Student: The target is the divalent cation tolerance protein from Hyphomicrobiales: MADDTPVLVYSTFPDTASARAAAGVLVRERLAACVNMIPGMKSVYVWKGNVEENTEIVFIAKTMQTRSDAVMATIRKYHPYDEPALIVLPTAGGAQSFCDWIEEQVAG

The starting antibody Fv, with each chain numbered sequentially, is: VH: QVQLQQPGTDLVKPGASVKLSCKASGYTFTRYKMHWVKQRPGQGLEWIGNIAAGNGKINQNEKFKNKATLTVDKSSSTAYMHLSSLTSEDSAVYYCAILNGPFTYWGQGTTLTVSS VL: DIVMTQSQKFMSTSVGDRVSVTCKASQNINDYVAWYQQKPGQSPKALIYSASTRHSGVPDRFTGSGSGTDFTLTISDVQSEDLTEYFCEQYYDLRSTFGGGTKLEIK

Predicted complex (target, then binder):
Amino acid sequence: MADDTPVLVYSTFPDTASARAAAGVLVRERLAACVNMIPGMKSVYVWKGNVEENTEIVFIAKTMQTRSDAVMATIRKYHPYDEPALIVLPTAGGAQSFCDWIEEQVAG
Amino acid sequence: QVQLQQPGTDLVKPGASVKLSCKASGYTFTRYKMHWVKQRPGQGLEWIGNIAAGNGKINQNEKFKNKATLTVDKSSSTAYMHLSSLTSEDSAVYYCAILNGPFTYWGQGTTLTVSS
Amino acid sequence: DIVMTQSQKFMSTSVGDRVSVTCKASQNINDYVAWYQQKPGQSPKALIYSASTRHSGVPDRFTGSGSGTDFTLTISDVQSEDLTEYFCEQYYDLRSTFGGGTKLEIK
């Protein structure tokens, strides 16, 4: 806890309602300071042996490392995929006032 | 090309059950929710619920909680809606649909007639 | 659930006119609104998503506008094939809802 740092939790969603539901809970429950939902992302992947393309929403939750497990659990709860993308991205630093704000928003 | 194929008609007796099908093709089935919508003759569109084809999670109109059961079969890319304890009020066209903003497609609808 | 209200069930218009179909949400739903056209005996056809963005292939005479709670589908230069029924839908919530519909009729 002395080493708690801001992190980004990255995910992707196929639909706005699911993304919005997850983001709302994260902010209301003080698990994330804010969530960015960025529509129009194209994903390319292999499915049943074929290269497929999909349009998705990039989902980035700004939180603290100690909250990241709870953030990922909440995202999974509202996610329509069986195995959703859930990646914690560490930060090398940030503007101090903004990092302080993140910490304040998720402080119990 | 995205297609949602539904049988055109089904005739059933009051008190019976029916399982309506929606066979999807032309997209990654497990990445989208399948919605079901009821339309009685001369009336508007009534949302029944949806099911996430990837993990089976359901959101449903409380009005249909004890009437409709939504399932998917990932291997056949087919969504199903089971309607129980049928009455004349269940006579309607039932649509399956993807309702996802820019990615929006409707099936042809199944006309269900509940008659003795 | 979020109620979508289309207050006019029927509207009279003439070919060549400009007509506006309205839809009101019971709460702020940002721009998560779609509009559909439905001809008798057919499934709905998607016209607009995100309140104002036309689906591919939809004629320019169909325009969506609004945000928050008040939304409008405007048809400029009404054609005879446009004299049919229109529905709004919110996809803001996990539980989607539709407006009651508005039928455009010849005046």
């Amino acid at each position: 806890m002395a080493d708690d740092t801001p992190v980004l939790v990255y995910s992707t969603f196929p639909d706005t309602a699911s993304a919005r539901a997850a983001a709302g809970v994260l902010v209301r429950e003080r698990l994330a300071a804010c969530v960015n939902m960025i529509p129009g992302m194209k994903s390319v992947y292999v499915w049943k042996g074929n290269v497929e393309e999909n349009t998705e929403i990039v989902f980035i939750a700004k939180t603290m490392q100690t909250r990241s497990d709870a953030v990922m659990a909440t995202i999974r709860k509202y996610h329509p995929y069986d195995e959703p993308a859930l990646i914690v991205l560490p930060t090398a630093g940030g503007a101090q006032s903004f990092c302080d704000w993140i910490e304040e928003q998720v402080a119990g | 090309q995205v297609q949602l194929q539904q049988p055109g008609t089904d005739l059933v007796k009051p008190g019976a059950s029916v399982k309506l099908s929606c066979k999807a093709s032309g997209y990654t089935f497990t990445r989208y929710k399948m919605h079901w919508v009821k339309q009685r003759p001369g009336q508007g569109l009534e949302w029944i619920g949806n099911i996430a084809a990837g993990n089976g999670k359901i959101n449903q109109n409380e009005k249909f909680k004890n009437k409709a059961t939504l399932t998917v079969d990932k291997s056949s890319s087919t969504a199903y809606m089971h309607l129980s304890s049928l009455t004349s009020e269940d006579s309607a066209v039932y649509y399956c649909a993807i309702l996802n903003g820019p990615f929006t497609y409707w099936g042809q609808g199944t006309t269900l007639t509940v008659s003795s | 659930d979020i109620v979508m209200t289309q207050s006019q069930k029927f509207m009279s218009t003439s070919v060549g006119d400009r007509v506006s179909v309205t839809c009101k949400a019971s709460q702020n739903i940002n721009d998560y609104v779609a509009w559909y056209q439905q001809k008798p005996g057919q499934s709905p056809k998607a016209l607009i998503y995100s309140a104002s963005t036309r689906h591919s292939g939809v004629p320019d005479r169909f325009t969506g506008s609004g945000s928050g709670t008040d939304f409008t589908l405007t048809i400029s230069d009404v054609q005879s094939e446009d004299l049919t029924e229109y529905f709004c839908e919110q996809y803001y919530d996990l539980r989607s809802t539709f407006g009651g519909g508005t039928k455009l009729e010849i005046k």

Tutor: All structures and binding effects discussed here are predicted rather than measured.

Student: One candidate has phenylalanine in place of heavy Arg31 and leucine in place of light Tyr32. The arginine salt-bridges to target Glu56 and touches Tyr45, Asn54 and Tyr81; the tyrosine rests on target Thr16. Is this predicted to be an improvement?

Tutor: No, a large step backward. No reliable pose emerges, so the lost salt bridge is only a suspect.

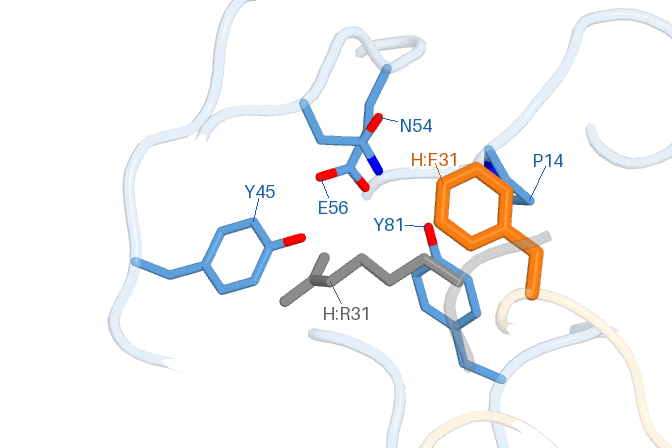
Phenylalanine in place of heavy Arg31 near target Tyr45, Glu56 and Tyr81, with old side chains gray, new ones orange and target residues blue. Dashes in these pictures mark polar contacts in a single prediction; the text counts only contacts that most of the models share.

Student: Take serine in place of heavy Thr28, which touches target Tyr45 and Trp47, and histidine in place of light Tyr92, which hydrogen-bonds and lies against target Arg20. Does predicted affinity stay intact?

Tutor: Yes, it is about the same, and the parent sequence stays. Serine hydrogen-bonds to Trp47 instead of Tyr45, while histidine, another polar ring, preserves the Arg20 contacts.

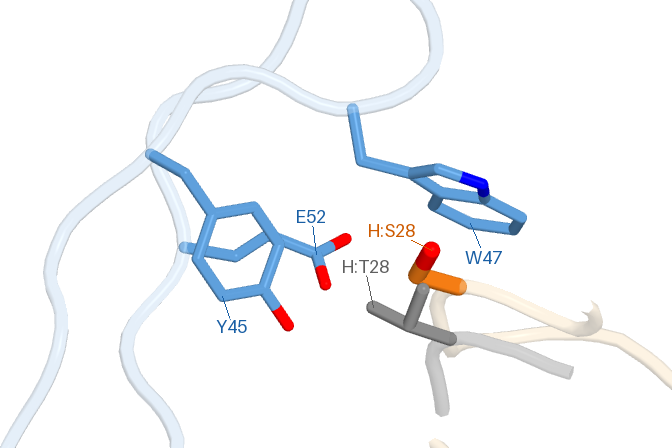
Serine in place of heavy Thr28 beside target Tyr45, Trp47 and Glu52.

Student: Briefly: leucine in place of both heavy Arg31, the partner of target Glu56, and heavy Tyr32, which hydrogen-bonds to target Asn54?

Tutor: It greatly impairs predicted binding and leaves the pose uncertain. Leucine side chains can supply neither polar interaction, which may be why.

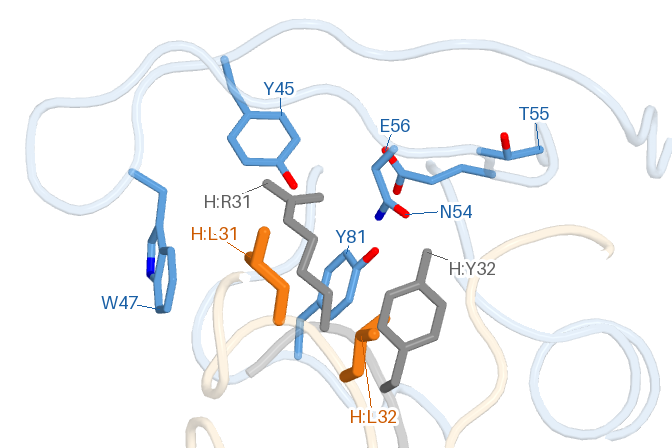
Leucines in place of heavy Arg31 and Tyr32, overlaid on the parent's pose near target Tyr45, Asn54 and Glu56.

Student: What is your verdict on tryptophan in place of heavy Lys33 and aspartate in place of heavy Gly54? The lysine salt-bridges to target Asp15 and contacts Ser18 and Pro80; the glycine grazes Pro80 and Asp82.

Tutor: A predicted help, so this becomes the parent sequence. Tryptophan hydrogen-bonds to Asp15 and rests on Pro80. Aspartate meets target Tyr81 and hydrogen-bonds to the Asp82 backbone, despite their like charges. Both plausibly fit this loop more snugly, but their contributions cannot be separated.

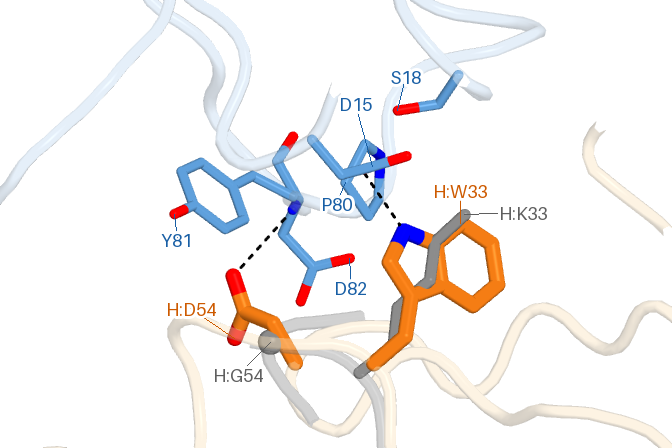
Tryptophan in place of heavy Lys33 and aspartate in place of heavy Gly54, near target Asp15, Pro80, Tyr81 and Asp82.

Student: Would leucine in place of heavy Trp33 and valine in place of heavy Asp54, which hold those contacts, improve predicted binding?

Tutor: No, it is a severe setback, without a dependable pose. Neither side chain can hydrogen-bond, which probably loosens the hold around target Asp15 and Asp82.

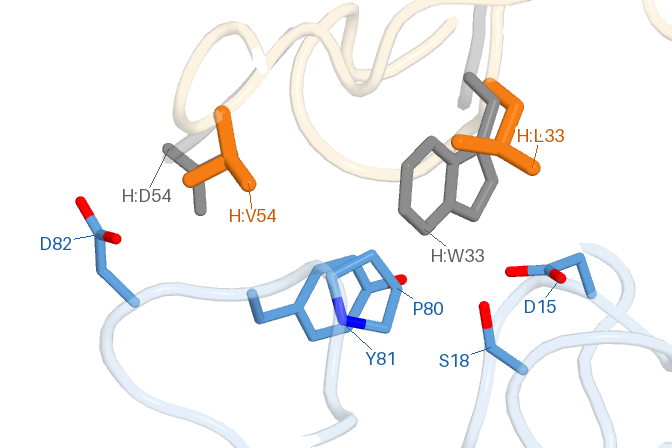
Leucine in place of heavy Trp33 and valine in place of heavy Asp54, with target Asp15, Pro80 and Asp82.

Student: Consider glutamate in place of heavy Ala52, which sits on target Pro80, and serine in place of light Tyr92, a partner of target Arg20. Is that expected to beat the parent sequence?

Tutor: No, it falls far behind, and its placement is unresolved. Glutamate may crowd Pro80, or serine may be too small to support Arg20.

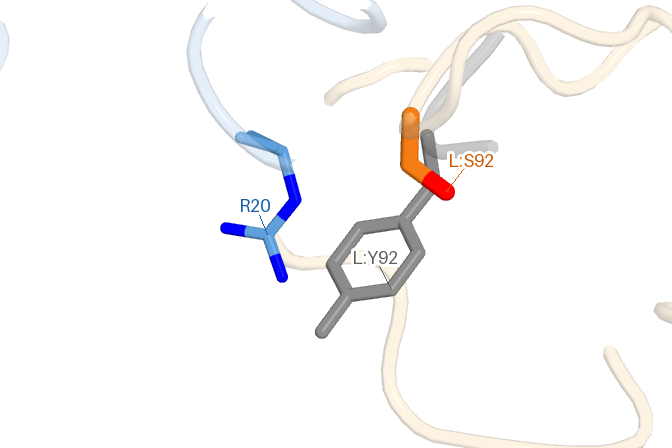
Serine in place of light Tyr92, overlaid on the parent's pose beside target Arg20.

Student: Now phenylalanine in place of heavy Arg31, currently against target Tyr45, Asn54 and Tyr81, comes with aspartate in place of light Asn30, which has no steady contact. Is modelled affinity preserved?

Tutor: Yes, roughly, so the parent sequence stands. Phenylalanine lies against Tyr45 and Asn54 and keeps the backbone hydrogen bond to Tyr81; aspartate only brushes target Arg20. The earlier failure with phenylalanine may therefore reflect its companion substitution, or a parent that relied on the Glu56 salt bridge.

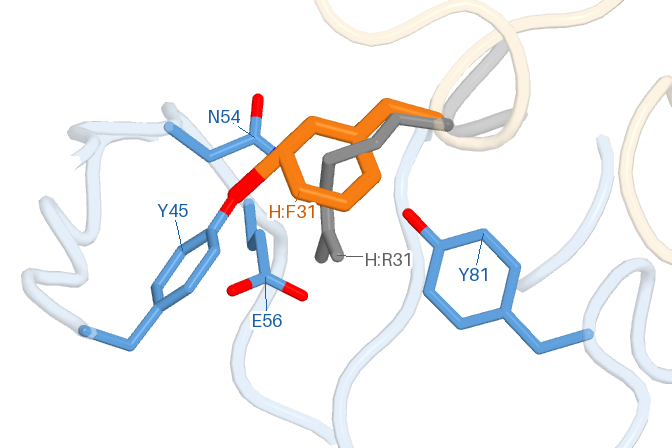
Phenylalanine in place of heavy Arg31 among target Tyr45, Asn54, Glu56 and Tyr81.

Student: In short, what about isoleucine in place of heavy Asp54, bonded to the target Asp82 backbone, and proline in place of heavy Phe103, which has no stable contact?

Tutor: Predicted binding suffers greatly. Isoleucine still touches target Tyr81 but loses that bond, and neighbouring heavy Asn55 loses its backbone bonds to target His79 and Pro80. Proline stays off the target, though it could distort its own loop.

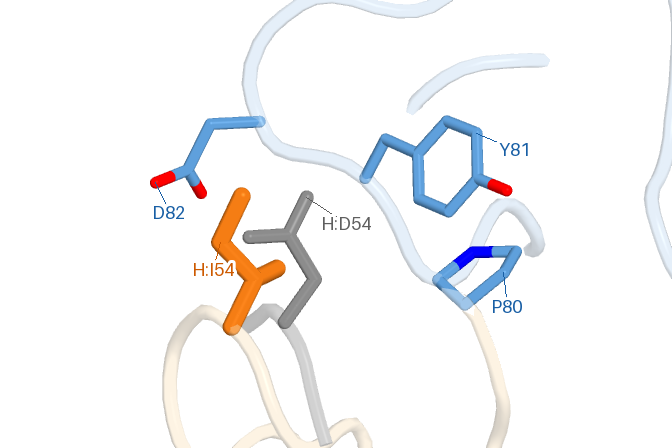
Isoleucine in place of heavy Asp54 beside target Pro80, Tyr81 and Asp82.

Student: Help or hindrance: valine in place of heavy Arg31, which spans target Tyr45 and Tyr81, and tyrosine in place of heavy Trp33, which bridges target Asp15 and Pro80?

Tutor: A major predicted hindrance, with no trustworthy pose. Both replacements are smaller and may fail to reach across those surfaces.

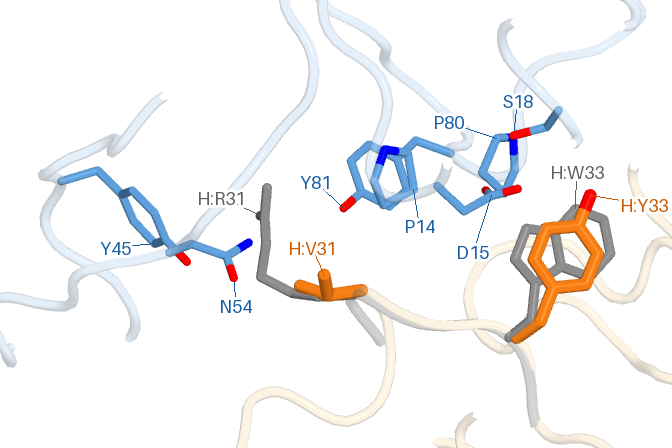
Valine in place of heavy Arg31 and tyrosine in place of heavy Trp33, overlaid on the parent's pose near target Asp15, Tyr45, Pro80 and Tyr81.

Student: Would asparagine in place of heavy Thr28 and aspartate in place of light Tyr91 improve expected binding? The threonine touches target Trp47 and hydrogen-bonds to Glu52; the tyrosine skims target Ala17.

Tutor: No, it is a lateral change and is not kept. Asparagine retains Trp47 without the Glu52 bond, and aspartate still only skims Ala17. Heavy position 28 seems to accept various small polar residues.

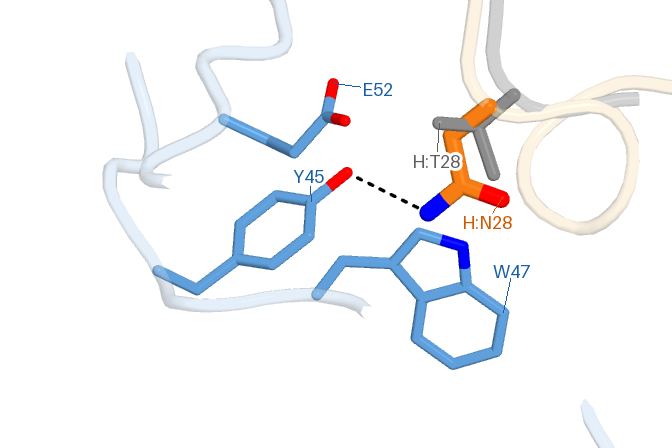
Asparagine in place of heavy Thr28 near target Tyr45, Trp47 and Glu52.

Student: Is aspartate in place of light Tyr32, which rests on target Thr16, predicted to be an improvement alongside histidine in place of light Arg95, which has no lasting contact?

Tutor: Yes, and both enter the parent sequence. Aspartate forms a salt bridge with target Arg20, while light Tyr92 loses a hydrogen bond to it. Histidine makes no steady contact. Charge pairing is the likeliest explanation, though the substitutions are not tested separately.

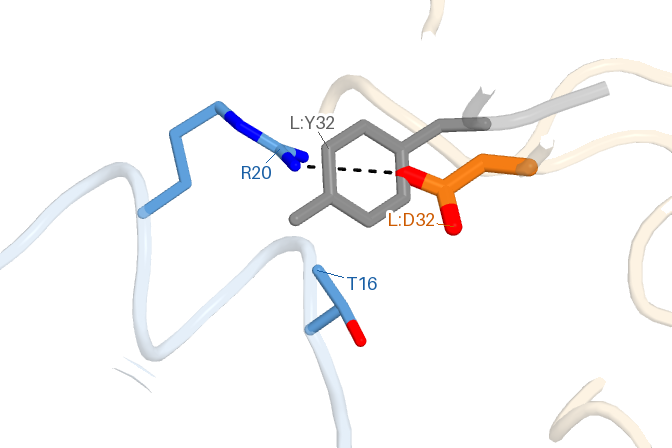
Aspartate in place of light Tyr32 near target Thr16 and Arg20.

Student: Does computed affinity hold with histidine in place of heavy Tyr32, hydrogen-bonded to target Asn54, and aspartate in place of heavy Pro102, which sits off the target?

Tutor: It actually increases, making this the parent sequence. Histidine keeps the Asn54 bond, and aspartate gains no contact. Nearby, heavy Thr28 shifts from target Glu52 to Tyr45, and heavy Phe29 meets target Trp47. The loop may settle better, but the substituted residues' own contacts do not explain the gain.

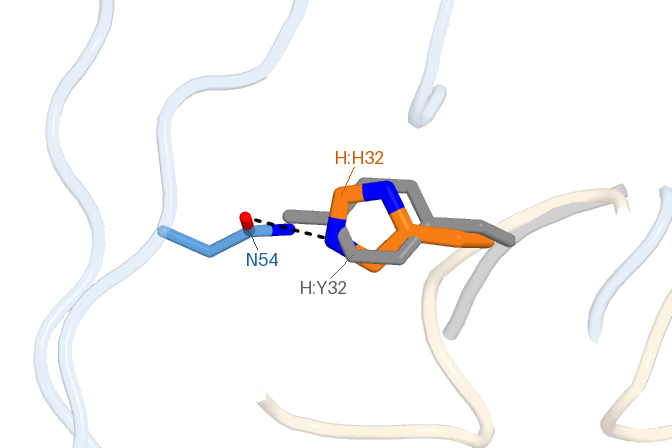
Histidine in place of heavy Tyr32 beside target Asn54.

Student: Briefly: asparagine in place of light Asp93, which grazes target Ala17, and phenylalanine in place of light Leu94, which covers Ala17 and Ser18?

Tutor: That impairs predicted binding. Both keep their predecessors' contacts, while heavy Arg31 loses a hydrogen bond to target Ser43. The ring may be too bulky for this helix surface, but the cause is unclear.

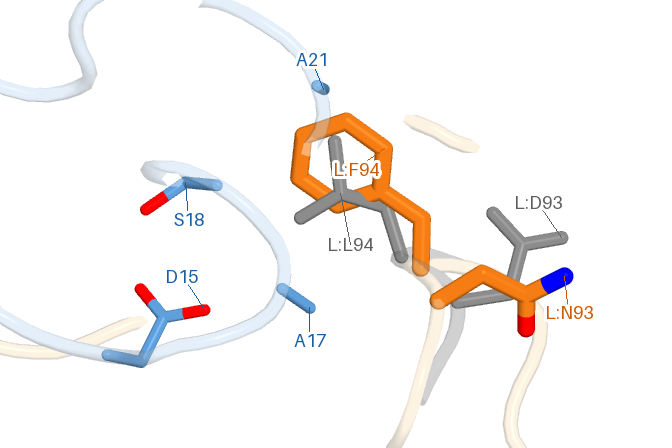
Asparagine in place of light Asp93 and phenylalanine in place of light Leu94, near target Ala17, Ser18 and Ala21.

Student: How do you judge histidine in place of heavy Phe29, against target Trp47, and valine in place of light Tyr92, against target Arg20?

Tutor: A large hindrance in the predictions. Neither new residue holds its contact, and heavy His32 loses its bond to target Asn54. Losing ring contacts at two separate patches probably unsettles the interface.

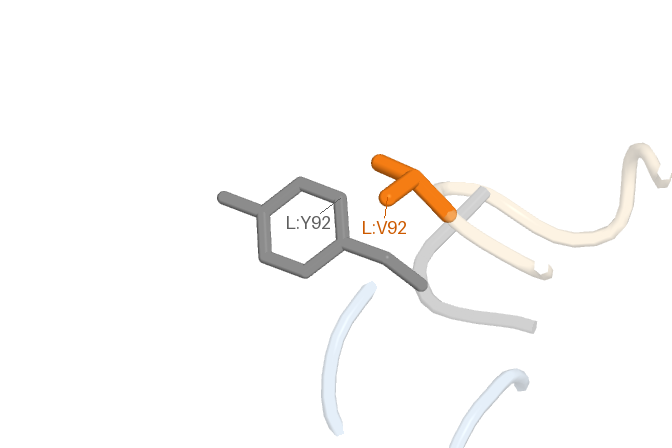
Valine in place of light Tyr92, with the old binder overlaid on the new pose and no target residue near enough to draw.

Student: Heavy Asp54 touches target Tyr81 and bonds to the Asp82 backbone, close to a like charge. Would arginine in its place, with proline in place of the noncontacting heavy Phe103, improve predicted binding?

Tutor: No, it is a big setback. Arginine touches Tyr81 but forms no salt bridge with Asp82, and the backbone bond disappears. Proline just brushes target Asn54 and may share the blame. Opposite charge seems insufficient without suitable geometry.

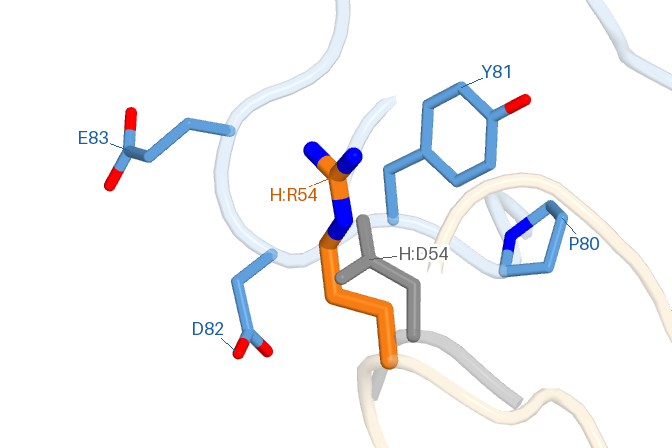
Arginine in place of heavy Asp54 near target Tyr81, Asp82 and Glu83.

Student: Suppose isoleucine in place of that same heavy Asp54 comes with arginine restored in place of light His95, which has no steady contact. Is that a predicted improvement?

Tutor: No, a long step backward. Isoleucine touches target Tyr81 and Asp82 without the backbone bond, and arginine stays off the target. Every candidate replacing Asp54 fares badly, even with heavy Phe103 intact, suggesting that this bond matters.

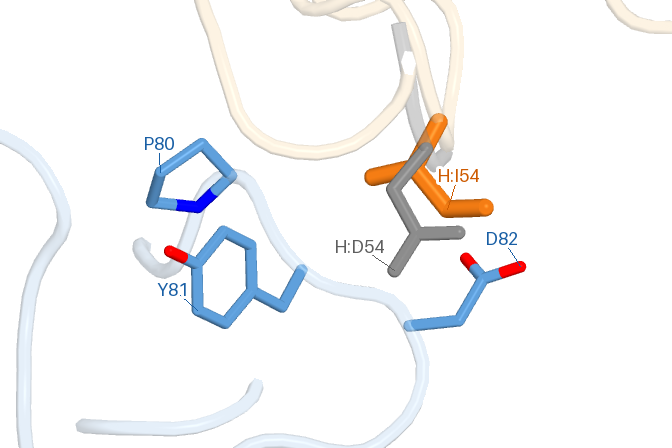
Isoleucine in place of heavy Asp54 against target Tyr81 and Asp82, with Pro80 nearby.

Student: Does expected affinity survive valine in place of heavy Tyr27 and tyrosine in place of heavy Thr30? Both old residues graze target Trp47, and the threonine also grazes Tyr81.

Tutor: No, it drops. Valine makes no stable contact. The new tyrosine lies against Trp47, but heavy Phe29 loses that contact, and hydrogen bonds to target Ser43 and Asn54 disappear. The added ring may displace the loop.

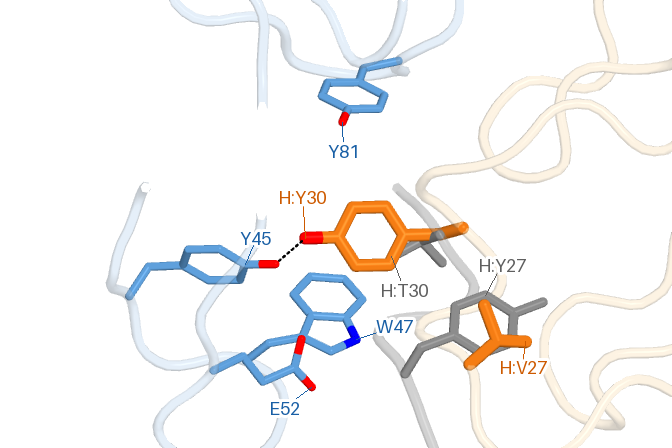
Valine in place of heavy Tyr27 and tyrosine in place of heavy Thr30, near target Tyr45, Trp47 and Tyr81.

Student: Which design is best overall?

Tutor: The current parent sequence, carrying heavy His32, Trp33, Asp54 and Asp102 with light Asp32 and His95. It is predicted to bind far better than the start, with a confidently modelled interface: VH: QVQLQQPGTDLVKPGASVKLSCKASGYTFTRHWMHWVKQRPGQGLEWIGNIAADNGKINQNEKFKNKATLTVDKSSSTAYMHLSSLTSEDSAVYYCAILNGDFTYWGQGTTLTVSS VL: DIVMTQSQKFMSTSVGDRVSVTCKASQNINDDVAWYQQKPGQSPKALIYSASTRHSGVPDRFTGSGSGTDFTLTISDVQSEDLTEYFCEQYYDLHSTFGGGTKLEIK

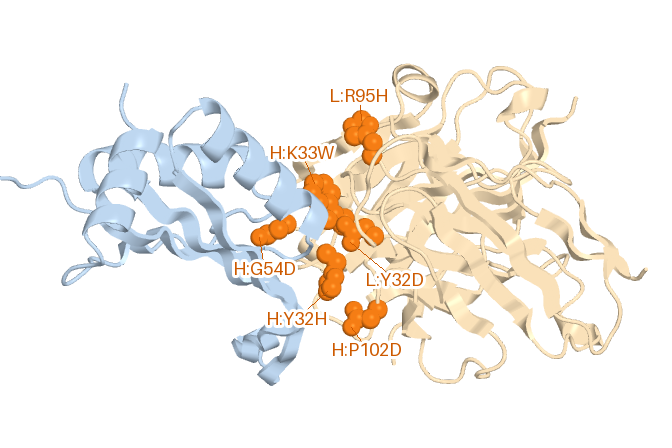
The final complex, with the target pale blue, the binder pale orange and side chains differing from the start as orange spheres.

Student: What does this target want from a binder?

Tutor: Bearing in mind that substitutions come in pairs, the predictions favor a close, hydrogen-bonded fit around the target loop from His79 to Asp82. That means small heavy Ala52, heavy Asp54 and Asn55 bonding to the backbone, and heavy Trp33 bridging Pro80 and Asp15.

Along the target strands, they favor a small polar residue at heavy 28, phenylalanine at heavy 29 against Trp47, arginine or sometimes phenylalanine at heavy 31 against Tyr45, and a polar ring at heavy 32 for Asn54. Target Arg20 suits an acid at light 32 and tyrosine or histidine at light 92, with light Leu94 covering Ala17 and Ser18.

They disfavor aliphatic replacements at heavy 31 to 33, hydrophobic or basic residues at heavy 54, small side chains at light 92 and, more tentatively, extra bulk at heavy 30, heavy 52 or light 94.